Editing a nanobody against a Rieske domain-containing protein

The target is a Rieske domain-containing protein, or possibly one domain of it. The site spans strands and loops, with exposed hydrophobic side chains alongside polar and charged ones.

Target sequence: MNELEIDLGSLDDFTTFPTEVTLELTPYWLVRTSEGGFRLLMAICPHAGGEIRPLNDVLFCPLHFWTFDAETGICLNDSDECLVQRKVSVRDNHLYAAGSID

Starting nanobody: QLQLVESGGGLVQAGGSLRLSCTASGFPDLMGWFRQGPGKEREFVASIVVSDGSTYYADSVKGRFTISRDNAKNTLYLQMNSLKSEDTAVYYCAALRLLPGRGRGGIVYWGKGTRVTVSS

Computed backbone of the complex, before any changes:
């Protein structure tokens, strides 16, 4: 186990996606990827700091109506901004968050 | 295609109240109010999620403004109380309609705006 990784718990405990996870006082959305993996997307909008919320198949910021791809965190408006994220790995049926921000 | 028609702007004394309305011609996923004061950029005021009624406010208006929606009339409201001179602006209704399918995002529609002037 990498010393910088954070154990999020058993995969069996994560039944609904996206789901909210707080790490080091920072909110994230835990999402599934189409390849069967997982990612943490920071729930703070890079534009003006609004709280990111799920809506249908996107994540959105209510402050300027920006939307983000719920898998990649890429802004779907006319911006190349991306939600700050952490990589998630699966080992022994547990999810581990990387200690560094991607 | 979604059209937004605002009404209810006008002149009001500081400390007074005013209610703005916005009627939508379609079914957006998110609606809100933005404003543009003299010499300023357009700024967020308040928004509401159509499906569950969750609301969001700019810090400058929290406790004074209330956003609401009449689903039957497809009409968005902004109740503005304890108005200040700093609230003087053109107020725009805005709506987000999400496009079906992953990776497509949505379209933001804007009304033409309604002017609110707060005098001292």
């Amino acid at each position: 186990m990498n010393e910088l990784e954070i154990d999020l718990g058993s995969l069996d405990d994560f039944t609904t996606f996206p789901t909210e996870v707080t790490l080091e006082l920072t909110p994230y959305w835990l999402v599934r990827t189409s390849e069967g993996g997982f990612r943490l997307l920071m729930a703070i909008c890079p534009h003006a700091g609004g709280e990111i919320r799920p809506l249908n198949d996107v994540l959105f910021c209510p402050l300027h109506f920006w939307t983000f791809d719920a898998e990649t965190g890429i802004c779907l408006n006319d911006s190349d901004e991306c939600l700050v994220q952490r990589k998630v790995s699966v080992r022994d049926n547990h999810l581990y968050a990387a200690g560094s921000i991607d | 295609q979604l059209q937004l028609v605002e009404s209810g702007g006008g002149l009001v004394q500081a400390g007074g109240s005013l209610r703005l309305s916005c009627t939508a011609s379609g079914f957006p996923d998110l609606m809100g109010w933005f404003r543009q004061g003299p010499g300023k950029e357009r700024e967020f005021v308040a928004s509401i999620v159509v499906s569950d009624g969750s609301t969001y406010y700019a810090d400058s208006v929290k406790g004074r403004f209330t956003i609401s929606r009449d689903n039957a009339k497809n009409t968005l409201y902004l109740q503005m109380n304890s108005l200040k001179s700093e609230d003087t602006a053109v107020y725009y209704c805005a709506a987000l309609r999400l496009l079906p399918g992953r990776g497509r995002g949505g379209i933001v529609y804007w009304g033409k705006g309604t002017r609110v002037t707060v005098s001292s």

All structures and binding outcomes here come from computation, not experiment. Numbering is sequential along each chain and follows no antibody scheme.

In the starting model, binder Leu30, Phe34, Ser47, Leu96 and Val108 gather around target Phe65. Binder Leu98 lies against target Leu55, Asn56 and Val58, while binder Arg102 forms salt bridges with target Asp69 and Glu71. Each trial edits the best binder so far, called the parent sequence, and is compared with it.

Trial 1. Following p.Gly32Ile, the complex shows impaired predicted binding. Binder Gly32 only grazes target Phe65, whereas isoleucine rests against it. Contacts appear with target Leu55 and Asn56, but binder Leu30, Phe34 and Phe44 lose target Phe65, His64 and Leu63, respectively. The added bulk probably disturbs the surrounding fit.

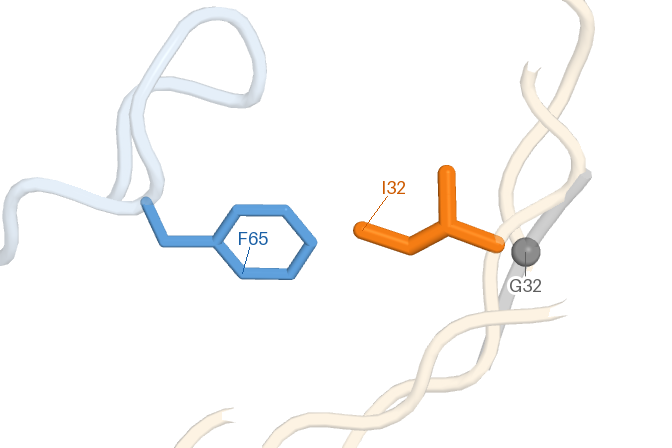
The p.Gly32Ile edit beside target Phe65, with the old binder laid onto the new pose, the old side chain gray, the new one orange and target residues blue. Each close-up shows one of several predicted models, with close polar atoms joined by dashes; the description keeps to bonds found in a majority of the models.

Trial 2. With p.Arg104Gln in place, the target is predicted to be engaged about as well as by the parent sequence. Either residue merely brushes target Leu76, so the positive charge seems to contribute little. The edit is not kept.

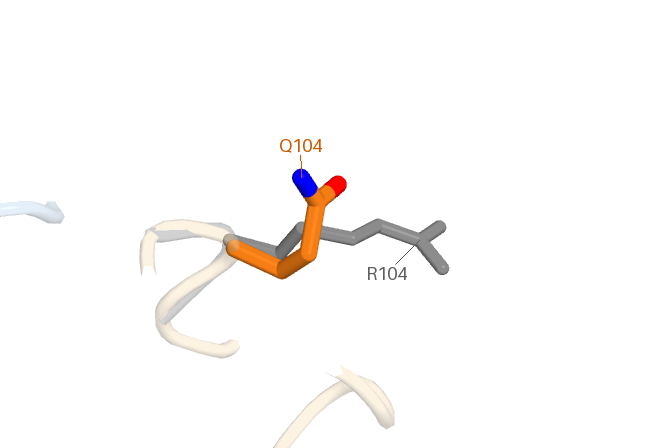
The p.Arg104Gln edit, with no target residue close enough to draw.

Trial 3. Introducing p.Tyr56Glu/p.Gly105Val is expected to lower binding sharply. In the parent sequence, Tyr56 lies against target Arg53 and Pro62, and Gly105 skims target Thr67 and Leu76. The variant cannot be placed reliably, so its contacts are unknown. Trading an aromatic ring for a carboxylate may cost packing, but the edits cannot be judged separately.

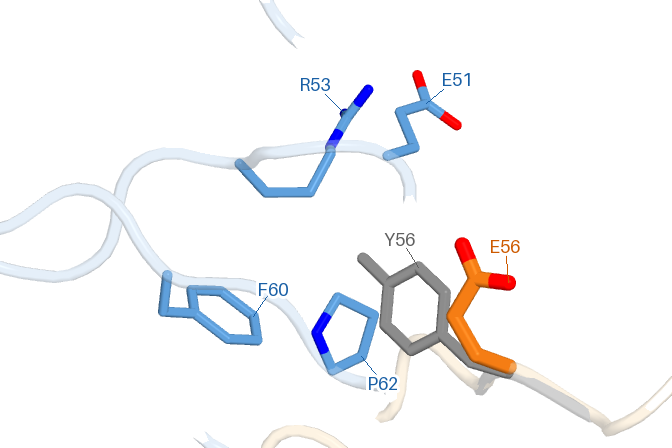
The p.Tyr56Glu edit, laid onto the earlier pose, with target Glu51, Arg53, Phe60 and Pro62.

Trial 4. The pair p.Met31Leu/p.Gly105Glu renders the modelled binder neither more nor less potent at binding. Binder residue 31 stays marginal to target Phe65, and Glu105 makes only glancing contact with target Leu76. Binder Leu30 and Val49 gain target Leu55 without evident benefit, and the parent sequence stands.

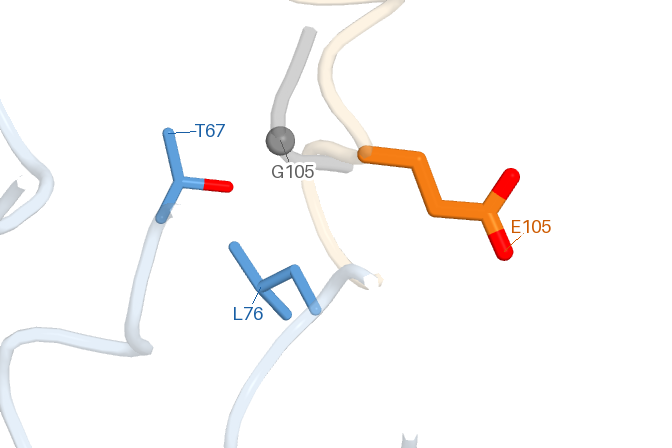
The p.Gly105Glu edit with target Thr67 and Leu76.

Trial 5. Following p.Tyr56Met, the complex shows improved predicted binding. Methionine keeps the tyrosine's contacts with target Arg53 and Pro62 and adds target Glu51, while binder Asp29 meets target Leu55. A flexible, uncharged chain may follow this surface better than a rigid ring. The edit enters the parent sequence.

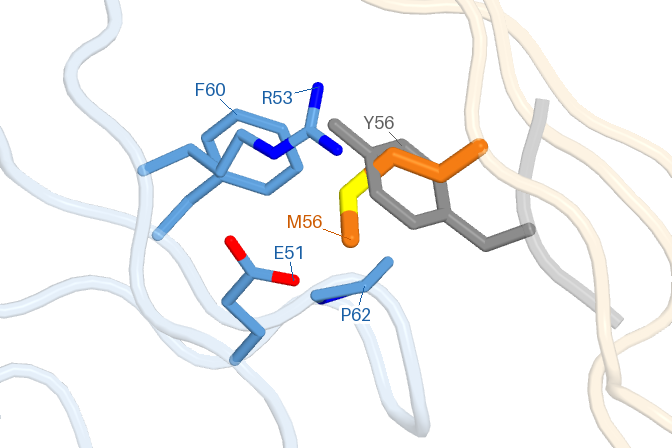
The p.Tyr56Met edit with target Glu51, Arg53, Phe60 and Pro62.

Trial 6. With p.Leu30Pro in place, the target is engaged worse in the model than by the parent sequence. Both residues contact target Phe60 and Phe65, so the contacts do not explain the drop. Proline restricts the backbone and lacks an amide hydrogen, which may suit this binder loop poorly.

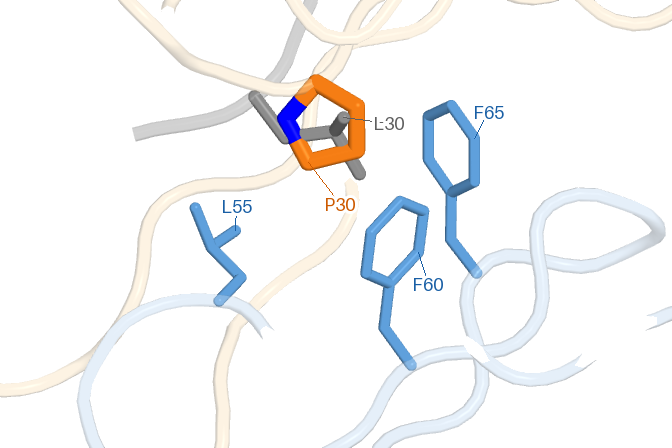
The p.Leu30Pro edit with target Leu55, Phe60 and Phe65.

Trial 7. Introducing p.Thr55Tyr is expected to leave binding essentially intact. Threonine hardly reaches target Arg53, and the larger tyrosine does no more. Extra size seems to offer little without a surface to rest on, and the binder keeps Thr55.

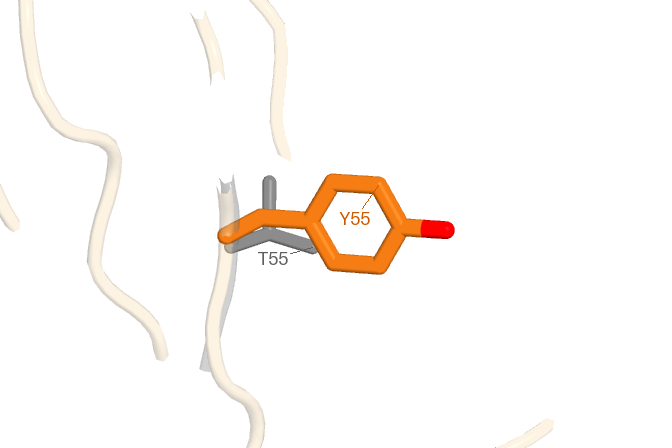
The p.Thr55Tyr edit, with no target residue near enough to show.

Trial 8. The pair p.Leu96Val/p.Gly105Glu renders the binder far less potent in predicted binding. Binder residue 96 still meets target Phe65, and residue 105 remains peripheral. Contacts form elsewhere, including a salt bridge from binder Arg104 to target Asp57, but binder Asp29 and Leu98 lose target Leu55, and binder Phe44 loses target Leu63. Because Glu105 is tolerated in trial 4, the shorter, branched valine is the likelier cause, though it is not tested alone.

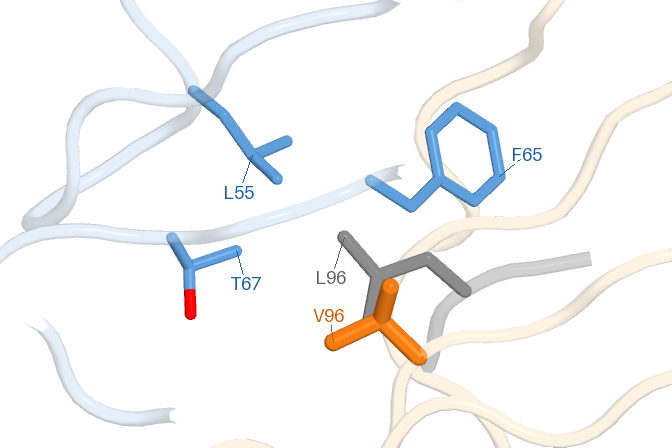
The p.Leu96Val edit with target Leu55, Phe65 and Thr67.

Trial 9. Following p.Gly105Ala/p.Val108Ile, the complex shows improved computed binding. Alanine settles against target Leu76, which glycine only skims, and isoleucine preserves the contact with target Phe65. Binder Ala94 also reaches that ring, and binder Leu30 replaces Asp29 against target Leu55. Small nonpolar additions plausibly tighten the fit, although neither edit can take the credit alone. Both are carried forward.

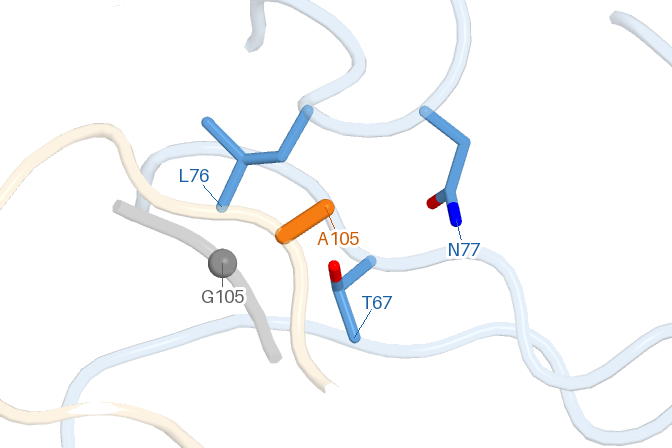
The p.Gly105Ala edit with target Thr67, Leu76 and Asn77.

Trial 10. With p.Val49Ile/p.Ile108Tyr in place, the target is predicted to be engaged worse than by the parent sequence. Binder residue 49 keeps target Leu55 and Phe60. Tyr108 still lies against target Phe65 and adds hydrogen bonds to its backbone and to target Asn77. Despite other gains, binder Ala94 and Leu96 lose Phe65, and binder Met56 loses target Glu51. The new bonds may not repay the displaced packing, and either edit could be responsible.

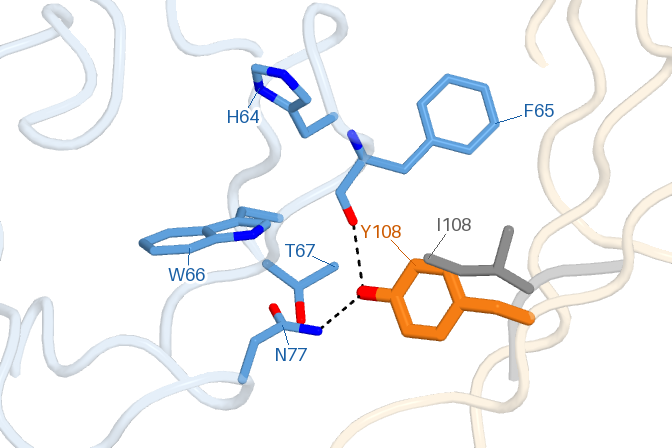
The p.Ile108Tyr edit with target His64, Phe65, Trp66, Thr67 and Asn77.

Trial 11. Introducing p.Gly103Trp is expected to raise binding. Glycine offers only a faint contact with target Leu76, whereas tryptophan spreads across target Asp69, Thr72 and Ile74. Its broad indole ring appears to cover additional surface at no cost to other contacts. Trp103 joins the parent sequence.

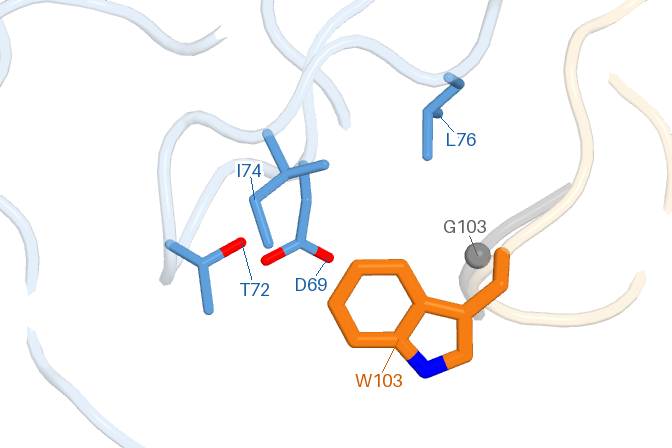
The p.Gly103Trp edit with target Asp69, Thr72, Ile74 and Leu76.

Trial 12. The pair p.Asp29Tyr/p.Leu98Lys renders the binder far less potent in computed binding. In the parent sequence, Asp29 hydrogen-bonds to target Asn56, and Leu98 nestles against target Leu55, Asn56 and Val58. No dependable arrangement emerges for the variant. Losing the hydrogen bond, placing a charge against nonpolar residues, or both could account for this.

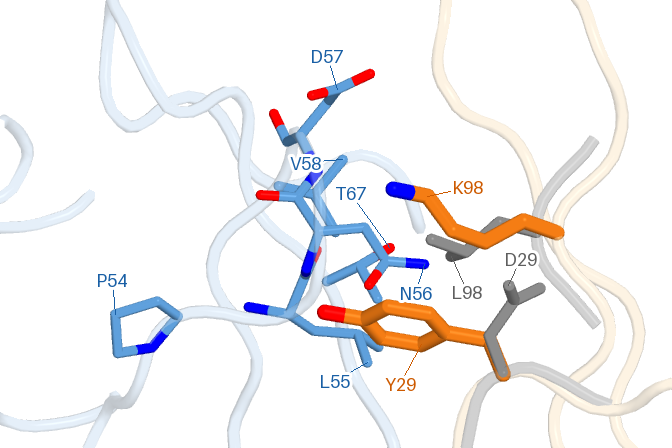
The p.Asp29Tyr/p.Leu98Lys edits, laid onto the earlier pose, with target Pro54 through Val58 and Thr67.

Trial 13. Following p.Leu98Asp, the complex shows severely impaired predicted binding. Again the binder cannot be placed with confidence, and here replacing Leu98 is enough. Aspartate is short and costly to strip of water, probably a poor partner for target Leu55 and Val58. A need for a nonpolar residue would also fit trial 12.

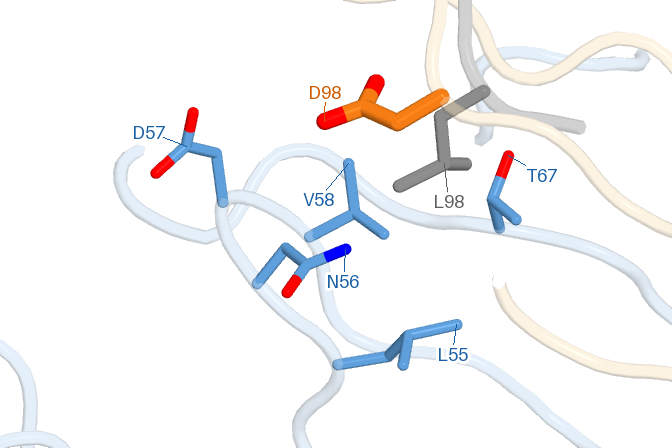
The p.Leu98Asp edit with target Leu55, Asn56, Asp57, Val58 and Thr67.

Trial 14. With p.Ala105Ser in place, the target is engaged far worse in the model than by the parent sequence. Alanine sits against target Leu76 and Asn77, while serine scarcely meets Leu76. Binder Val49 loses target Phe60, binder Leu98 loses target Asn56, and binder Arg102 loses its bridge to target Asp69. New contacts, including binder Arg104 with target Asp57, suggest a shifted interface. Polarity alone is an unlikely explanation, since glutamate is tolerated here in trial 4.

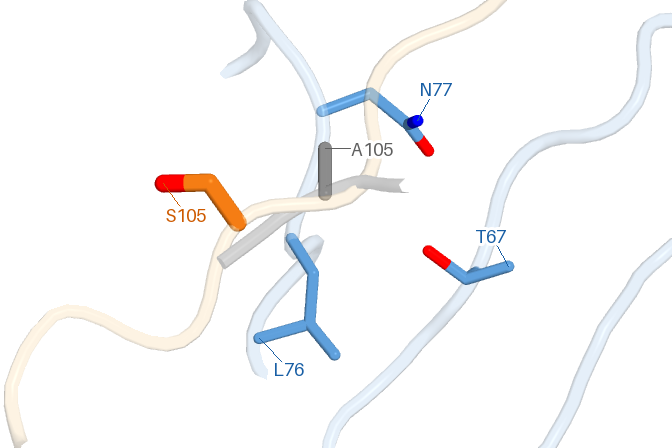
The p.Ala105Ser edit with target Thr67, Leu76 and Asn77.

Trial 15. Introducing p.Leu96Phe is expected to lower binding greatly. Leucine presses against target Phe65, while the phenylalanine variant has no trustworthy placement. Both side chains are hydrophobic, so shape is the likelier problem. Together with the valine in trial 8, this suggests a space closely matched to leucine.

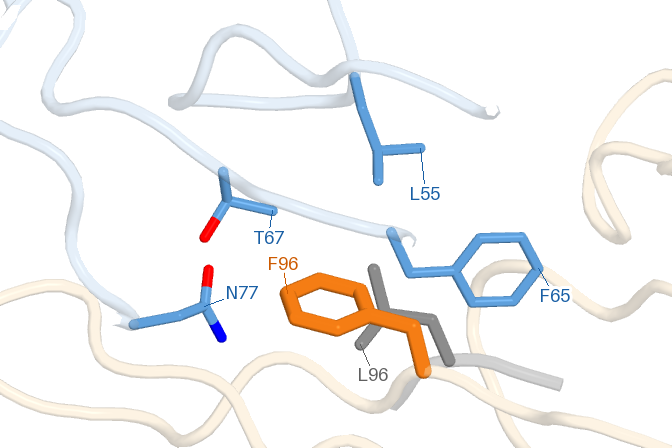
The p.Leu96Phe edit with target Leu55, Phe65, Thr67 and Asn77.

Trial 16. The pair p.Arg102Pro/p.Arg104Leu renders the modelled binder less potent at binding. Proline gives up the salt bridges to target Asp69 and Glu71, and neighbouring binder Trp103 loses target Asp69 and Thr72. Binder residue 104 only brushes target Leu76 either way. The contacts point toward the loss of Arg102, though this trial does not isolate it.

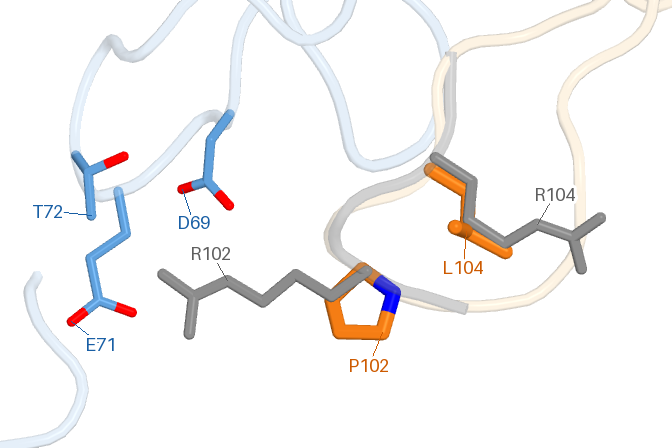
The p.Arg102Pro/p.Arg104Leu edits with target Asp69, Glu71 and Thr72.

Trial 17. Following p.Arg104Lys, the complex shows essentially unchanged predicted binding. Lysine, like arginine, stays at the fringe of target Leu76. As in trial 2, this side chain appears to matter little, and the edit is not kept.

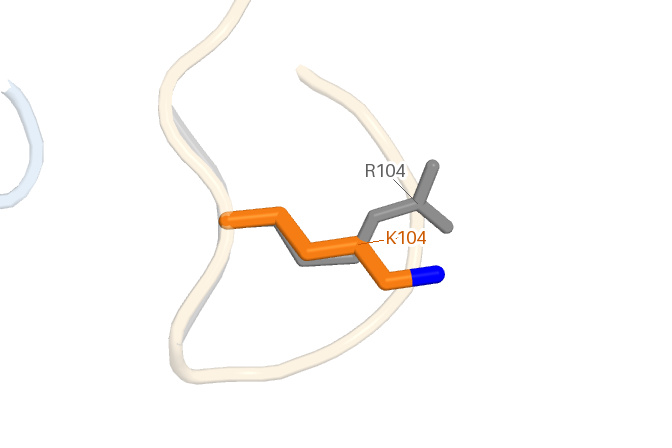
The p.Arg104Lys edit, with no target residue within drawing range.

The best design overall carries p.Tyr56Met/p.Gly103Trp/p.Gly105Ala/p.Val108Ile. It is predicted to bind far better than the starting nanobody, and its interface is modelled with confidence.

Final sequence: QLQLVESGGGLVQAGGSLRLSCTASGFPDLMGWFRQGPGKEREFVASIVVSDGSTMYADSVKGRFTISRDNAKNTLYLQMNSLKSEDTAVYYCAALRLLPGRWRAGIIYWGKGTRVTVSS

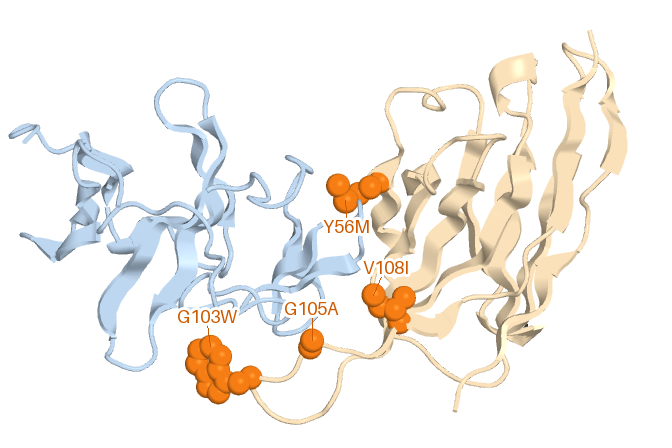
The whole final complex, with the target pale blue, the binder pale orange and side chains that differ from the start as orange spheres.

The predictions favor a closely fitted hydrophobic cluster around target Phe65, supplied by binder Leu30, Phe34, Ala94, Leu96 and Ile108. Nonpolar residues extend it, with binder Phe44 at target Pro62 and Leu63, binder Val49 at target Leu55 and Phe60, and binder Leu98 at target Leu55 and Val58. A flexible, uncharged methionine at binder position 56 suits the surface around target Arg53 and Pro62.

Elsewhere, the favored binder offers a positive Arg102 to target Asp69 and Glu71, a broad aromatic Trp103 to target Thr72 and Ile74, and a small Ala105 to target Leu76 and Asn77. Binder Asp29 and Ser51 provide hydrogen bonds to target Asn56, while binder positions 31, 55 and 104 appear to contribute little.

In the binder, the predictions disfavor bulk at 32, proline at 30, a departure from leucine at 96, charge at 98 and serine at 105. Paired edits also cast doubt on glutamate at 56, proline at 102 and tyrosine at 108. Overall, they favor adding packing while preserving the existing fit, and they do not reward new polar bonds that come at its expense.